Sequence variants of a minibinder against the EXLDI protein

Target, the EXLDI protein or possibly one domain of it: MAKRPAKSETLTIRLDPKTRFMLEFISRVKGQTITTVVERALVEAASTATIETGFGHTDWKAFWDVSEGVRQLRLASTDEVFPTYEEERRFAFARTHEVFFWDIEGKTKTFNRFNIEVLWPNIDEYISIWDSTKTSDHWAAGRRMKSDLEDAKIEPPRWPPPSRELIPF

Starting binder, 73 residues: SGGDKELSEDQEASLRQLFKHNFQDPDVLGWVYDELTDGDKANFYEVFLDFAEVNELDPDDFNFDAILRKFLR

A model of the two together, with the target as the first chain:
Amino acid sequence: MAKRPAKSETLTIRLDPKTRFMLEFISRVKGQTITTVVERALVEAASTATIETGFGHTDWKAFWDVSEGVRQLRLASTDEVFPTYEEERRFAFARTHEVFFWDIEGKTKTFNRFNIEVLWPNIDEYISIWDSTKTSDHWAAGRRMKSDLEDAKIEPPRWPPPSRELIPF
Amino acid sequence: SGGDKELSEDQEASLRQLFKHNFQDPDVLGWVYDELTDGDKANFYEVFLDFAEVNELDPDDFNFDAILRKFLR
Repeated sequence: MAKRPAKSETLTIRLDPKTRFMLEFISRVKGQTITTVVERALVEAASTATIETGFGHTDWKAFWDVSEGVRQLRLASTDEVFPTYEEERRFAFARTHEVFFWDIEGKTKTFNRFNIEVLWPNIDEYISIWDSTKTSDHWAAGRRMKSDLEDAKIEPPRWPPPSRELIPF
Repeated sequence: SGGDKELSEDQEASLRQLFKHNFQDPDVLGWVYDELTDGDKANFYEVFLDFAEVNELDPDDFNFDAILRKFLR
């Protein structure tokens, strides 16, 4: 079960007086709250904040998910959005422990959102265990994730993996 | 199979990108359709359902099998 309650987030920013006045002016003219004015402006601006691929442009909709873990993993897999060092570290860790984060089928895999919701709040702790123990106790981070899934009443993957599933290329 | 509505060029680009990122294979659009398992096709469809939700589309308006055949080899 997730350890933090879901709640909206507050963003505090400093606005120069002219910008603040623009918000107040729009609010008065359109009969909207400041929050609504900001949200509408952001939706409009977000539609023009695109990345370019060989197929055209893509925006925030290709990365959005209700799961924070899925959002970070999608961002980390995409150079054009300039993932942070920490996002890349988390993605690399998830890839070395992929049975915890994905359900694998043939060539494809899908996010295991139930596991991710339980594991993601502690993702940096699992990475810390991995970094400190991977040569002395290779399975330690996975055992901790398995334990946390069991505590949340979720059936964990087999860990350590059966030897056939460990075959590298 | 649903309808025969077509995605716009921008929607197609977005969906192609979503496939690349969700399956973590830069060459996913070079995969051969006839080599996919039924489970693989179902996973592509799950990504399409997520795409449709975010883009406020009704997935039943589209022939997803036709879309996937168009995207892959």

All structures and binding effects described here are predicted by computation, and none is measured in a laboratory.

The site combines target helices with loops and strands. The binder's first helix runs past target F55 and G56 to target A62, F63 and R74, and the loop after it reaches target F91, W102 and K109. The binder's second helix meets target T108 and T110 near its beginning and target K61 and W64 near its end. Each step makes one mutation in the parent sequence, meaning the best design so far, and is judged against it.

Step 1 is Q24→L, in the loop after the binder's first helix, where the glutamine rests against target F91, W102 and K109. Predicted binding is essentially unchanged. Leucine touches the same residues, and binder S14 gains a hydrogen bond to target T58. A nonpolar side chain of similar size apparently fills this partly aromatic site about as well as the amide does. The parent sequence keeps Q24.

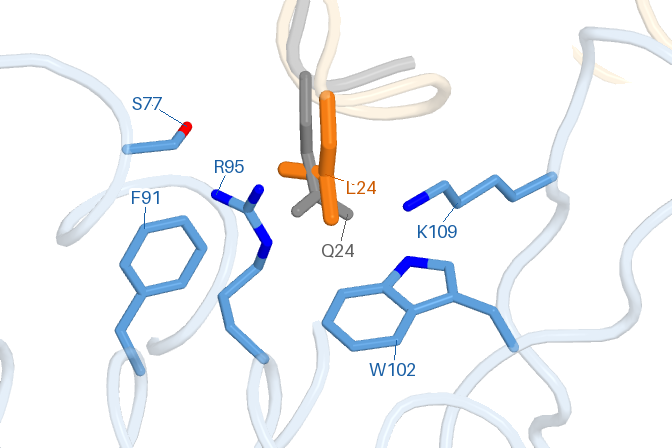
Binder Q24→L beside target F91, W102 and K109, with the old side chain in gray, the new one in orange and target residues in blue. Throughout, dashed lines are the polar contacts of just the one model drawn; the description keeps to bonds found in a majority of the models.

Step 2, F23→Y, adds a hydroxyl to the ring at the end of the binder's first helix, which lies against target T108 and K109. Predicted binding is greatly reduced. The variant cannot be placed on the target with confidence, so its contacts are unknown. One possibility is that the ring's tip has neither room nor a hydrogen-bond partner for a hydroxyl. F23 stays.

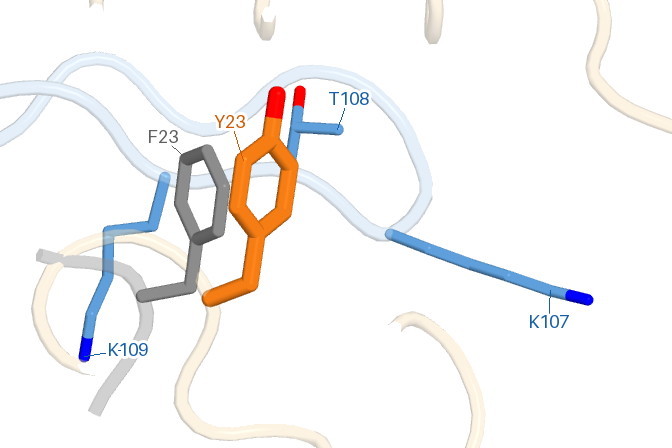
Binder F23→Y with target K107, T108 and K109.

In step 3, N22→D replaces an asparagine in the binder's first helix that hydrogen-bonds to target R74. The result is a large improvement in predicted binding. Aspartate forms a salt bridge with the same arginine, while binder H21 loses its hydrogen bond to target T78. Since asparagine and aspartate have nearly the same shape, the gain probably comes from setting a negative charge against the positive guanidinium group. D22 enters the parent sequence.

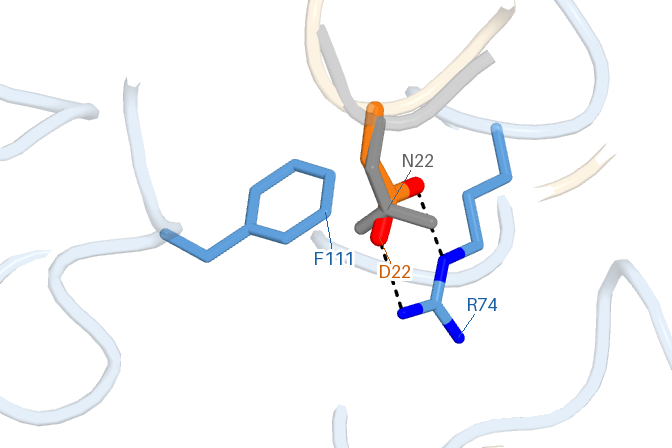
Binder N22→D near target R74 and F111.

Step 4 returns to the binder phenylalanine beside target T108 and K109, with F23→V. Predicted binding is sharply reduced. Valine reaches T108 but not K109. Binder Q24 also loses its contact with target F91 and the hydrogen bond it makes to target K109 in the parent sequence. A short, beta-branched side chain seems unable to cover this surface. Together with the tyrosine result, this suggests a close fit around the unsubstituted ring, which is retained.

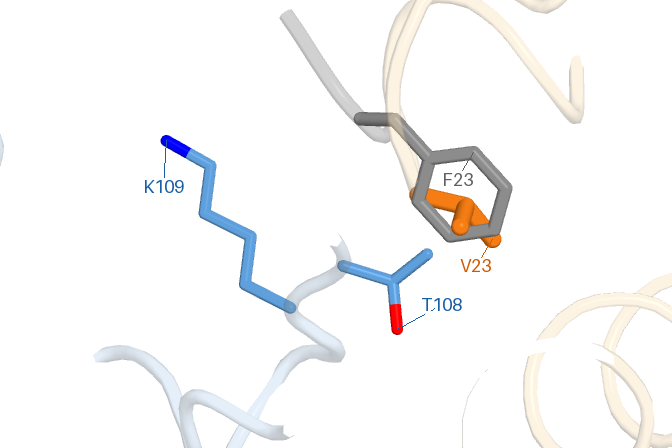
Binder F23→V next to target T108 and K109.

Step 5, Q24→G, removes the binder loop side chain that touches target F91, W102 and K109 and hydrogen-bonds to that lysine. This greatly reduces predicted binding. Glycine makes no lasting contact, and other interactions disappear too, including binder L29 against target F55 and the salt bridge from binder D50 to target R74. Given that leucine is tolerated in step 1, the position probably needs bulk more than it needs an amide. Glycine may also loosen the loop. The mutation is dropped.

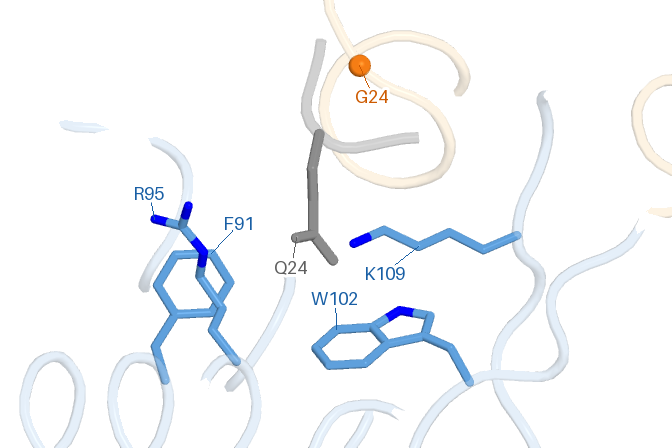
Binder Q24→G among target F91, R95, W102 and K109.

Step 6 is G39→Y, early in the binder's second helix, where the glycine only grazes target E105 and T108. Predicted binding is reduced. The tyrosine does lie against E105, and binder V54 picks up target W64, but binder Q24 comes away from target K109 and binder E46 from target T110. Making room for the ring may cost more elsewhere than its own contact returns. G39 remains.

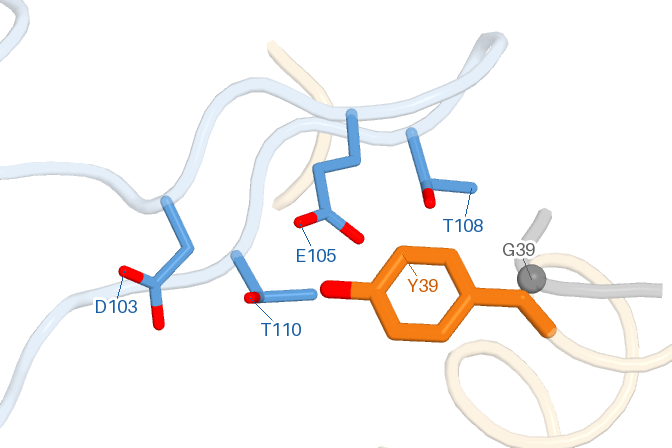
Binder G39→Y with target D103, E105, T108 and T110.

In step 7, D22→F puts an aromatic ring in place of the binder aspartate that pairs with target R74. Predicted binding is reduced by a wide margin, and no reliable model of the complex emerges. Phenylalanine can offer the arginine neither the salt bridge of aspartate nor the hydrogen bond of asparagine, and it may also be too large for the space. The parent sequence keeps D22.

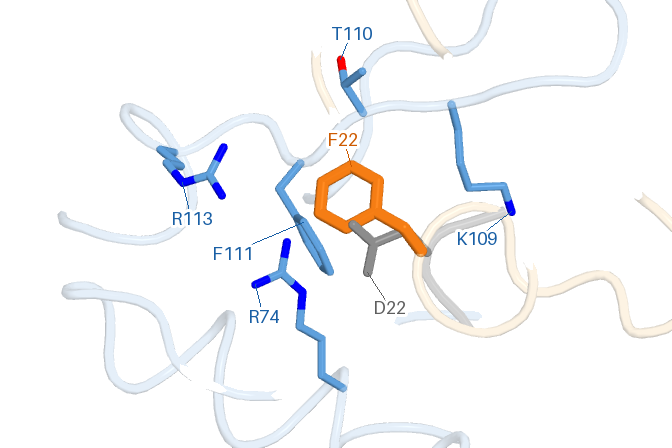
Binder D22→F, with the variant overlaid on the parent's pose, near target R74, F111 and R113.

Step 8 is H21→K, in the binder's first helix. In the parent sequence, the histidine hydrogen-bonds to the backbone of target A62 and sits against target F63 and R74. A large reduction in predicted binding follows. Lysine keeps none of these interactions and touches only target T78. A flexible chain is probably a poor substitute for a flat ring that both packs and hydrogen-bonds, and its positive charge may be unwelcome near R74. H21 is retained.

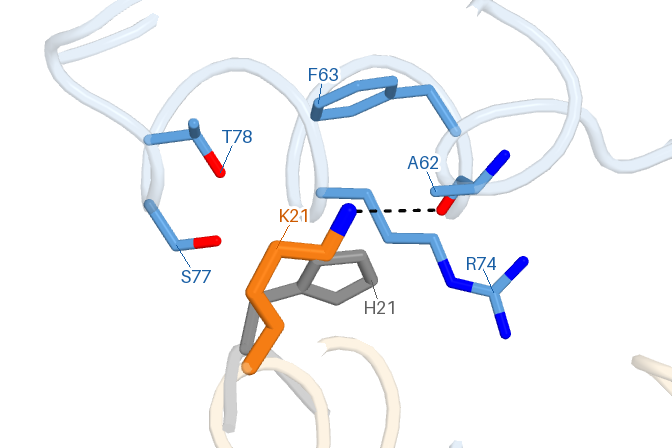
Binder H21→K among target A62, F63, R74, S77 and T78.

Step 9, A13→L, enlarges a side chain in the binder's first helix that nestles against target F55 and G56. Predicted binding is strongly reduced. Despite its size, leucine holds no steady contact with the target. Binder R16 loses target F55, binder Q24 loses target W102, and binder H21 trades its hydrogen bond to target A62 for bonds to target S77, T78 and the R74 backbone. Alanine likely permits a close approach to the target loop that leucine obstructs, with effects along the helix. A13 stays.

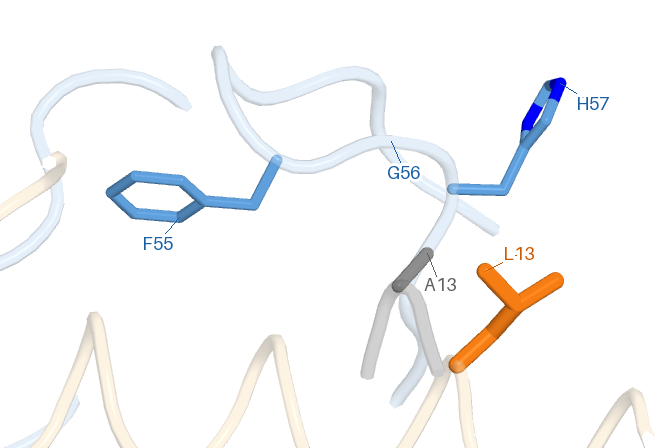
Binder A13→L beside target F55, G56 and H57.

Step 10 makes D40→H in the binder's second helix. The aspartate hydrogen-bonds to the backbone of target K107 and T108 and to the T108 side chain, while lying close to the like charge of target E105. The mutation reduces predicted binding. Histidine touches E105, K107 and T108 without making those hydrogen bonds, and binder Q24 loses its bond to target K109. The carboxylate's hold on this turn appears to outweigh any repulsion from E105. D40 is kept.

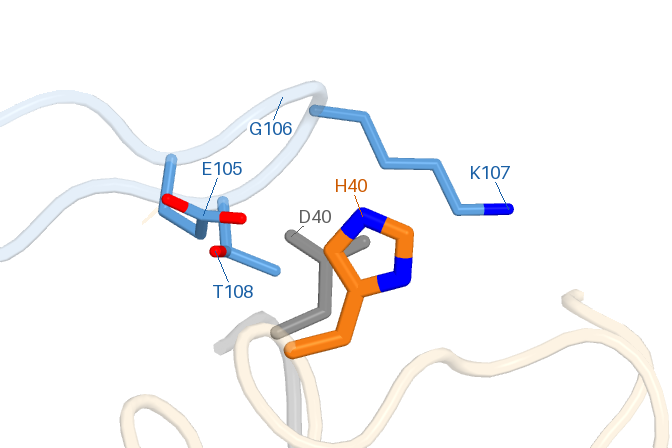
Binder D40→H with target E105, G106, K107 and T108.

Step 11 is E56→P, in the loop following the binder's second helix, where the glutamate has no persistent contact with the target. Predicted binding is greatly reduced. Proline has no such contact either, yet the binder shifts on the target and binder Q24 separates from target F91 and K109. Direct contacts at position 56 do not explain this. Proline restricts the backbone and may alter how the neighboring helix is held. The mutation is not carried forward.

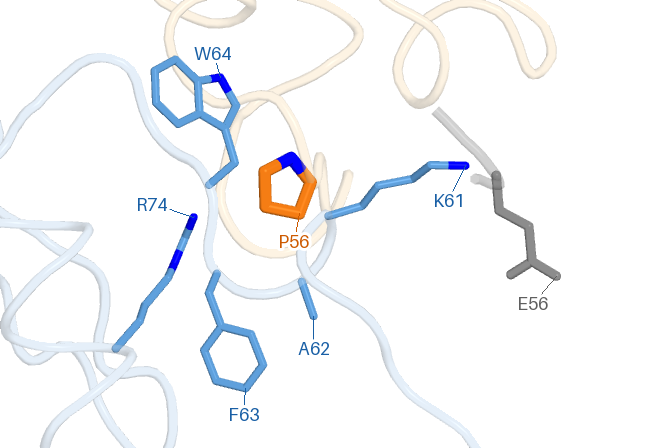
Binder E56→P, with the old binder overlaid on the new pose, shown with target K61, W64 and R74.

In step 12, L29→G removes a binder loop side chain that leans on target F55. Predicted binding is reduced. Glycine has no stable contact with the target, although binder S14 gains a hydrogen bond to target T58 and binder E35 a salt bridge to target K107. These polar gains seem not to make up for lost hydrophobic contact with the ring, or perhaps for a more mobile loop. The parent sequence stands.

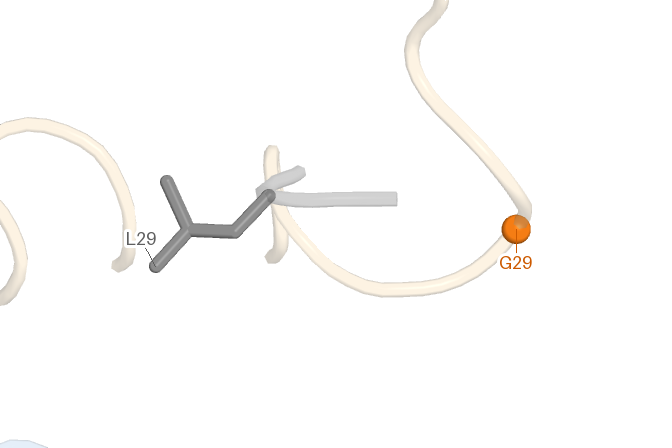
Binder L29→G, with the old binder overlaid on the new pose and no target residue near enough to be drawn.

Step 13, V54→Q, changes a residue near the end of the binder's second helix that rests on target K61. Here predicted binding is much reduced. Glutamine contacts target W64 instead of K61, and binder Q24 loses its hydrogen bond to target K109. A compact nonpolar group plausibly suits the hydrocarbon part of K61 better than a longer, polar one does. V54 remains.

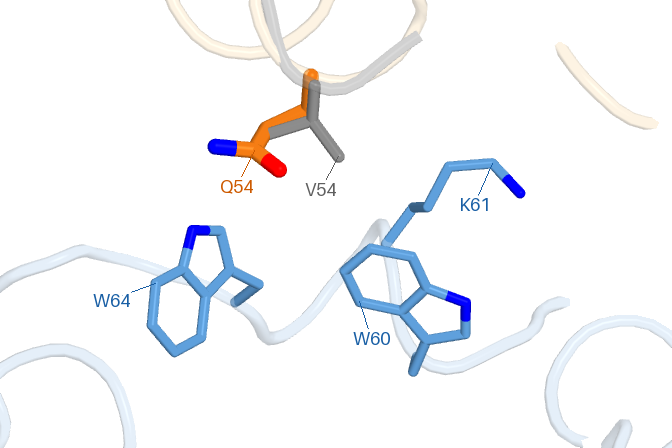
Binder V54→Q near target W60, K61 and W64.

Step 14 revisits the binder loop leucine that touches target F55, with L29→M. Predicted binding is improved. Methionine meets the same ring, and the only other change is that binder L18 loses contact with target A62, so the contacts alone do not account for the gain. The longer, flexible side chain may settle more closely against F55, and sulfur often interacts favorably with aromatic rings. M29 joins D22 in the parent sequence.

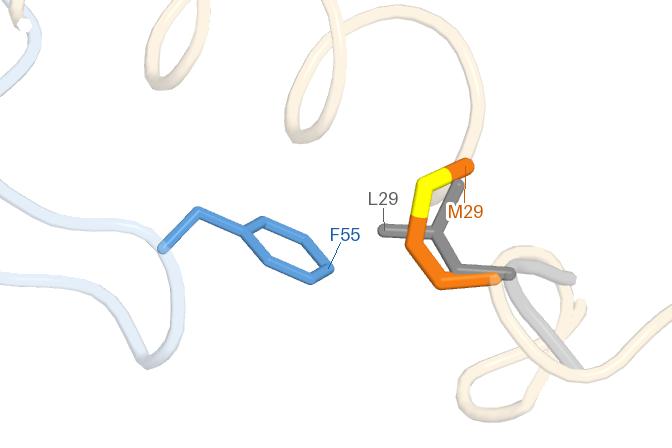
Binder L29→M beside target F55.

Step 15 is H21→D, replacing the binder histidine that lies against target F63 and R74 and hydrogen-bonds to the target A62 backbone. Predicted binding is severely reduced, and the variant's position on the target is too uncertain to describe. An acid near R74 is evidently not enough by itself. With lysine also faring poorly, the likelier requirement here is histidine's ring shape and hydrogen-bond geometry. H21 stays.

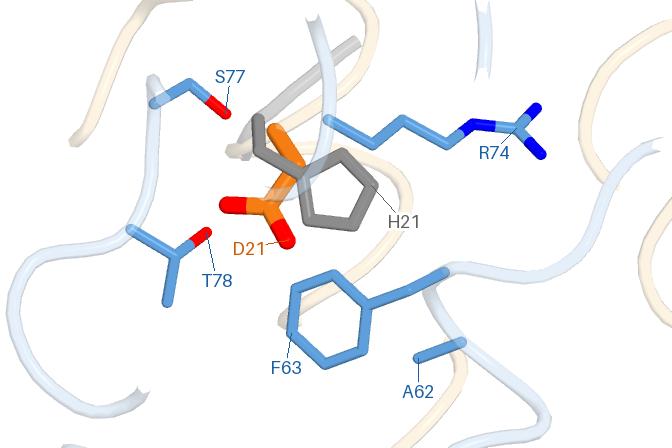
Binder H21→D, with the variant overlaid on the parent's pose, among target A62, F63 and R74.

In step 16, M29→F exchanges the binder methionine on target F55 for an aromatic residue. This leaves predicted binding about the same. Phenylalanine keeps the F55 contact. Elsewhere, binder D40 touches target G106 and K107 in place of E105, and binder T37 loses its hydrogen bond to that glutamate. Either large hydrophobic side chain seems able to cover F55, and the parent sequence keeps M29.

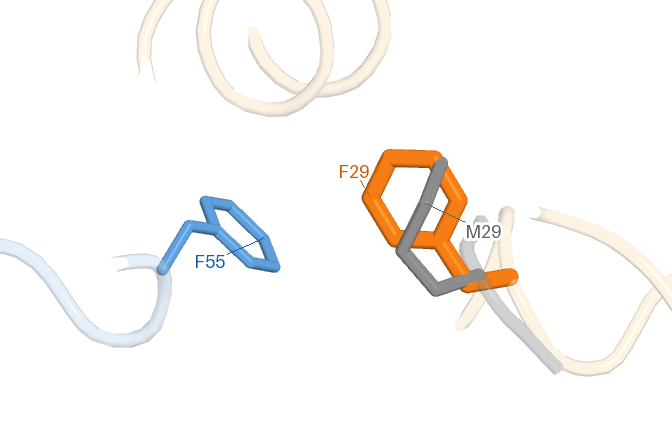
Binder M29→F next to target F55.

Step 17 is L18→M, in the binder's first helix, where the leucine currently touches target R74. The mutation improves predicted binding. Methionine lies against target A62 instead, binder H21 also closes onto A62, and binder D22 gains a contact with target F111. An unbranched side chain may let this part of the helix seat more snugly. M18 is carried into the parent sequence.

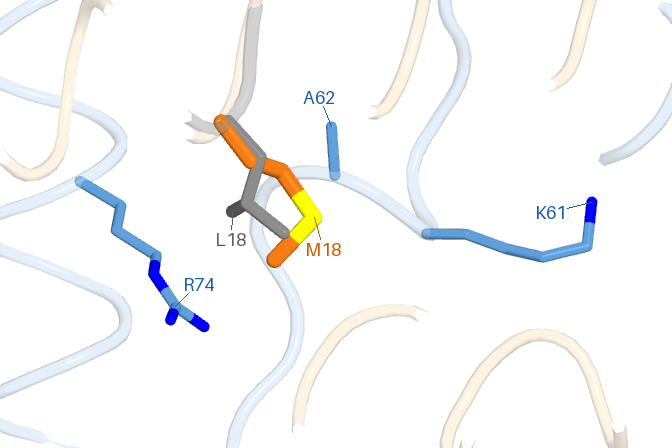
Binder L18→M with target K61, A62 and R74.

Step 18, N55→I, replaces the asparagine at the end of the binder's second helix, which contacts target K61. Predicted binding is reduced. Isoleucine still meets K61, but binder Q17 loses target T53 and binder H21 loses its packing against target A62. The local contact does not explain the result. Asparagine often suits the backbone shape at a helix end, and a beta-branched residue may disturb it. N55 is retained.

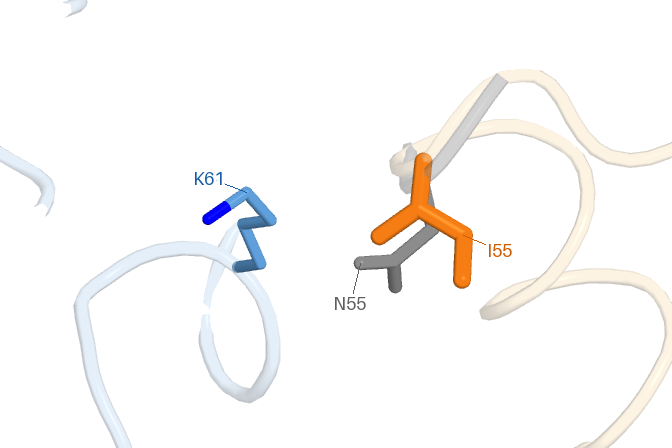
Binder N55→I beside target K61.

The best design of the series carries L18→M, N22→D and L29→M. Its predicted binding is greatly improved over that of the starting binder, and its interface is modelled with confidence.

Final binder: SGGDKELSEDQEASLRQMFKHDFQDPDVMGWVYDELTDGDKANFYEVFLDFAEVNELDPDDFNFDAILRKFLR

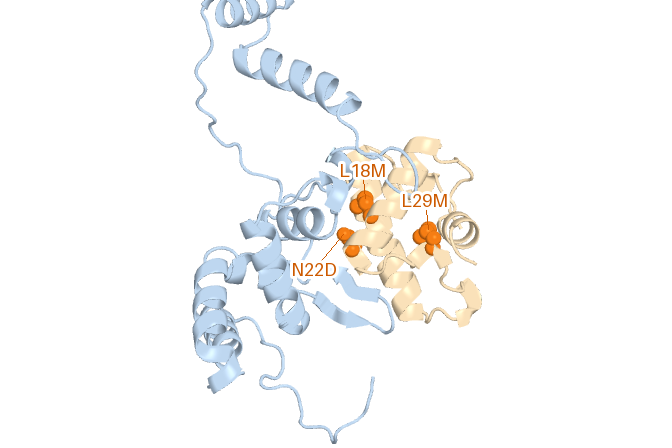
The whole final complex, with the target in pale blue, the binder in pale orange and the side chains that differ from the start as orange spheres.

Against this target, the predictions favor a closely seated first helix with an acid facing target R74. Aspartate at binder position 22 gives the largest predicted gain in the series. Around it, they favor a small alanine at 13 against target F55 and G56, methionine at 18 on target A62, histidine at 21 between target A62, F63 and R74, and phenylalanine at 23 on target T108 and K109. In the binder's following loop, position 24 needs enough side chain to reach target F91 and K109, which glutamine or leucine supplies. Position 29 does best with methionine or phenylalanine against target F55.

On the binder's second helix, the predictions favor aspartate at 40 to hydrogen-bond with target K107 and T108, and a compact valine at 54 and asparagine at 55 beside target K61. They argue against added bulk at binder positions 13 and 39, glycine at 24 or 29, lysine or aspartate at 21, phenylalanine at 22, and tyrosine or valine at 23. They also disfavor proline at binder position 56, even though that residue has no steady contact with the target.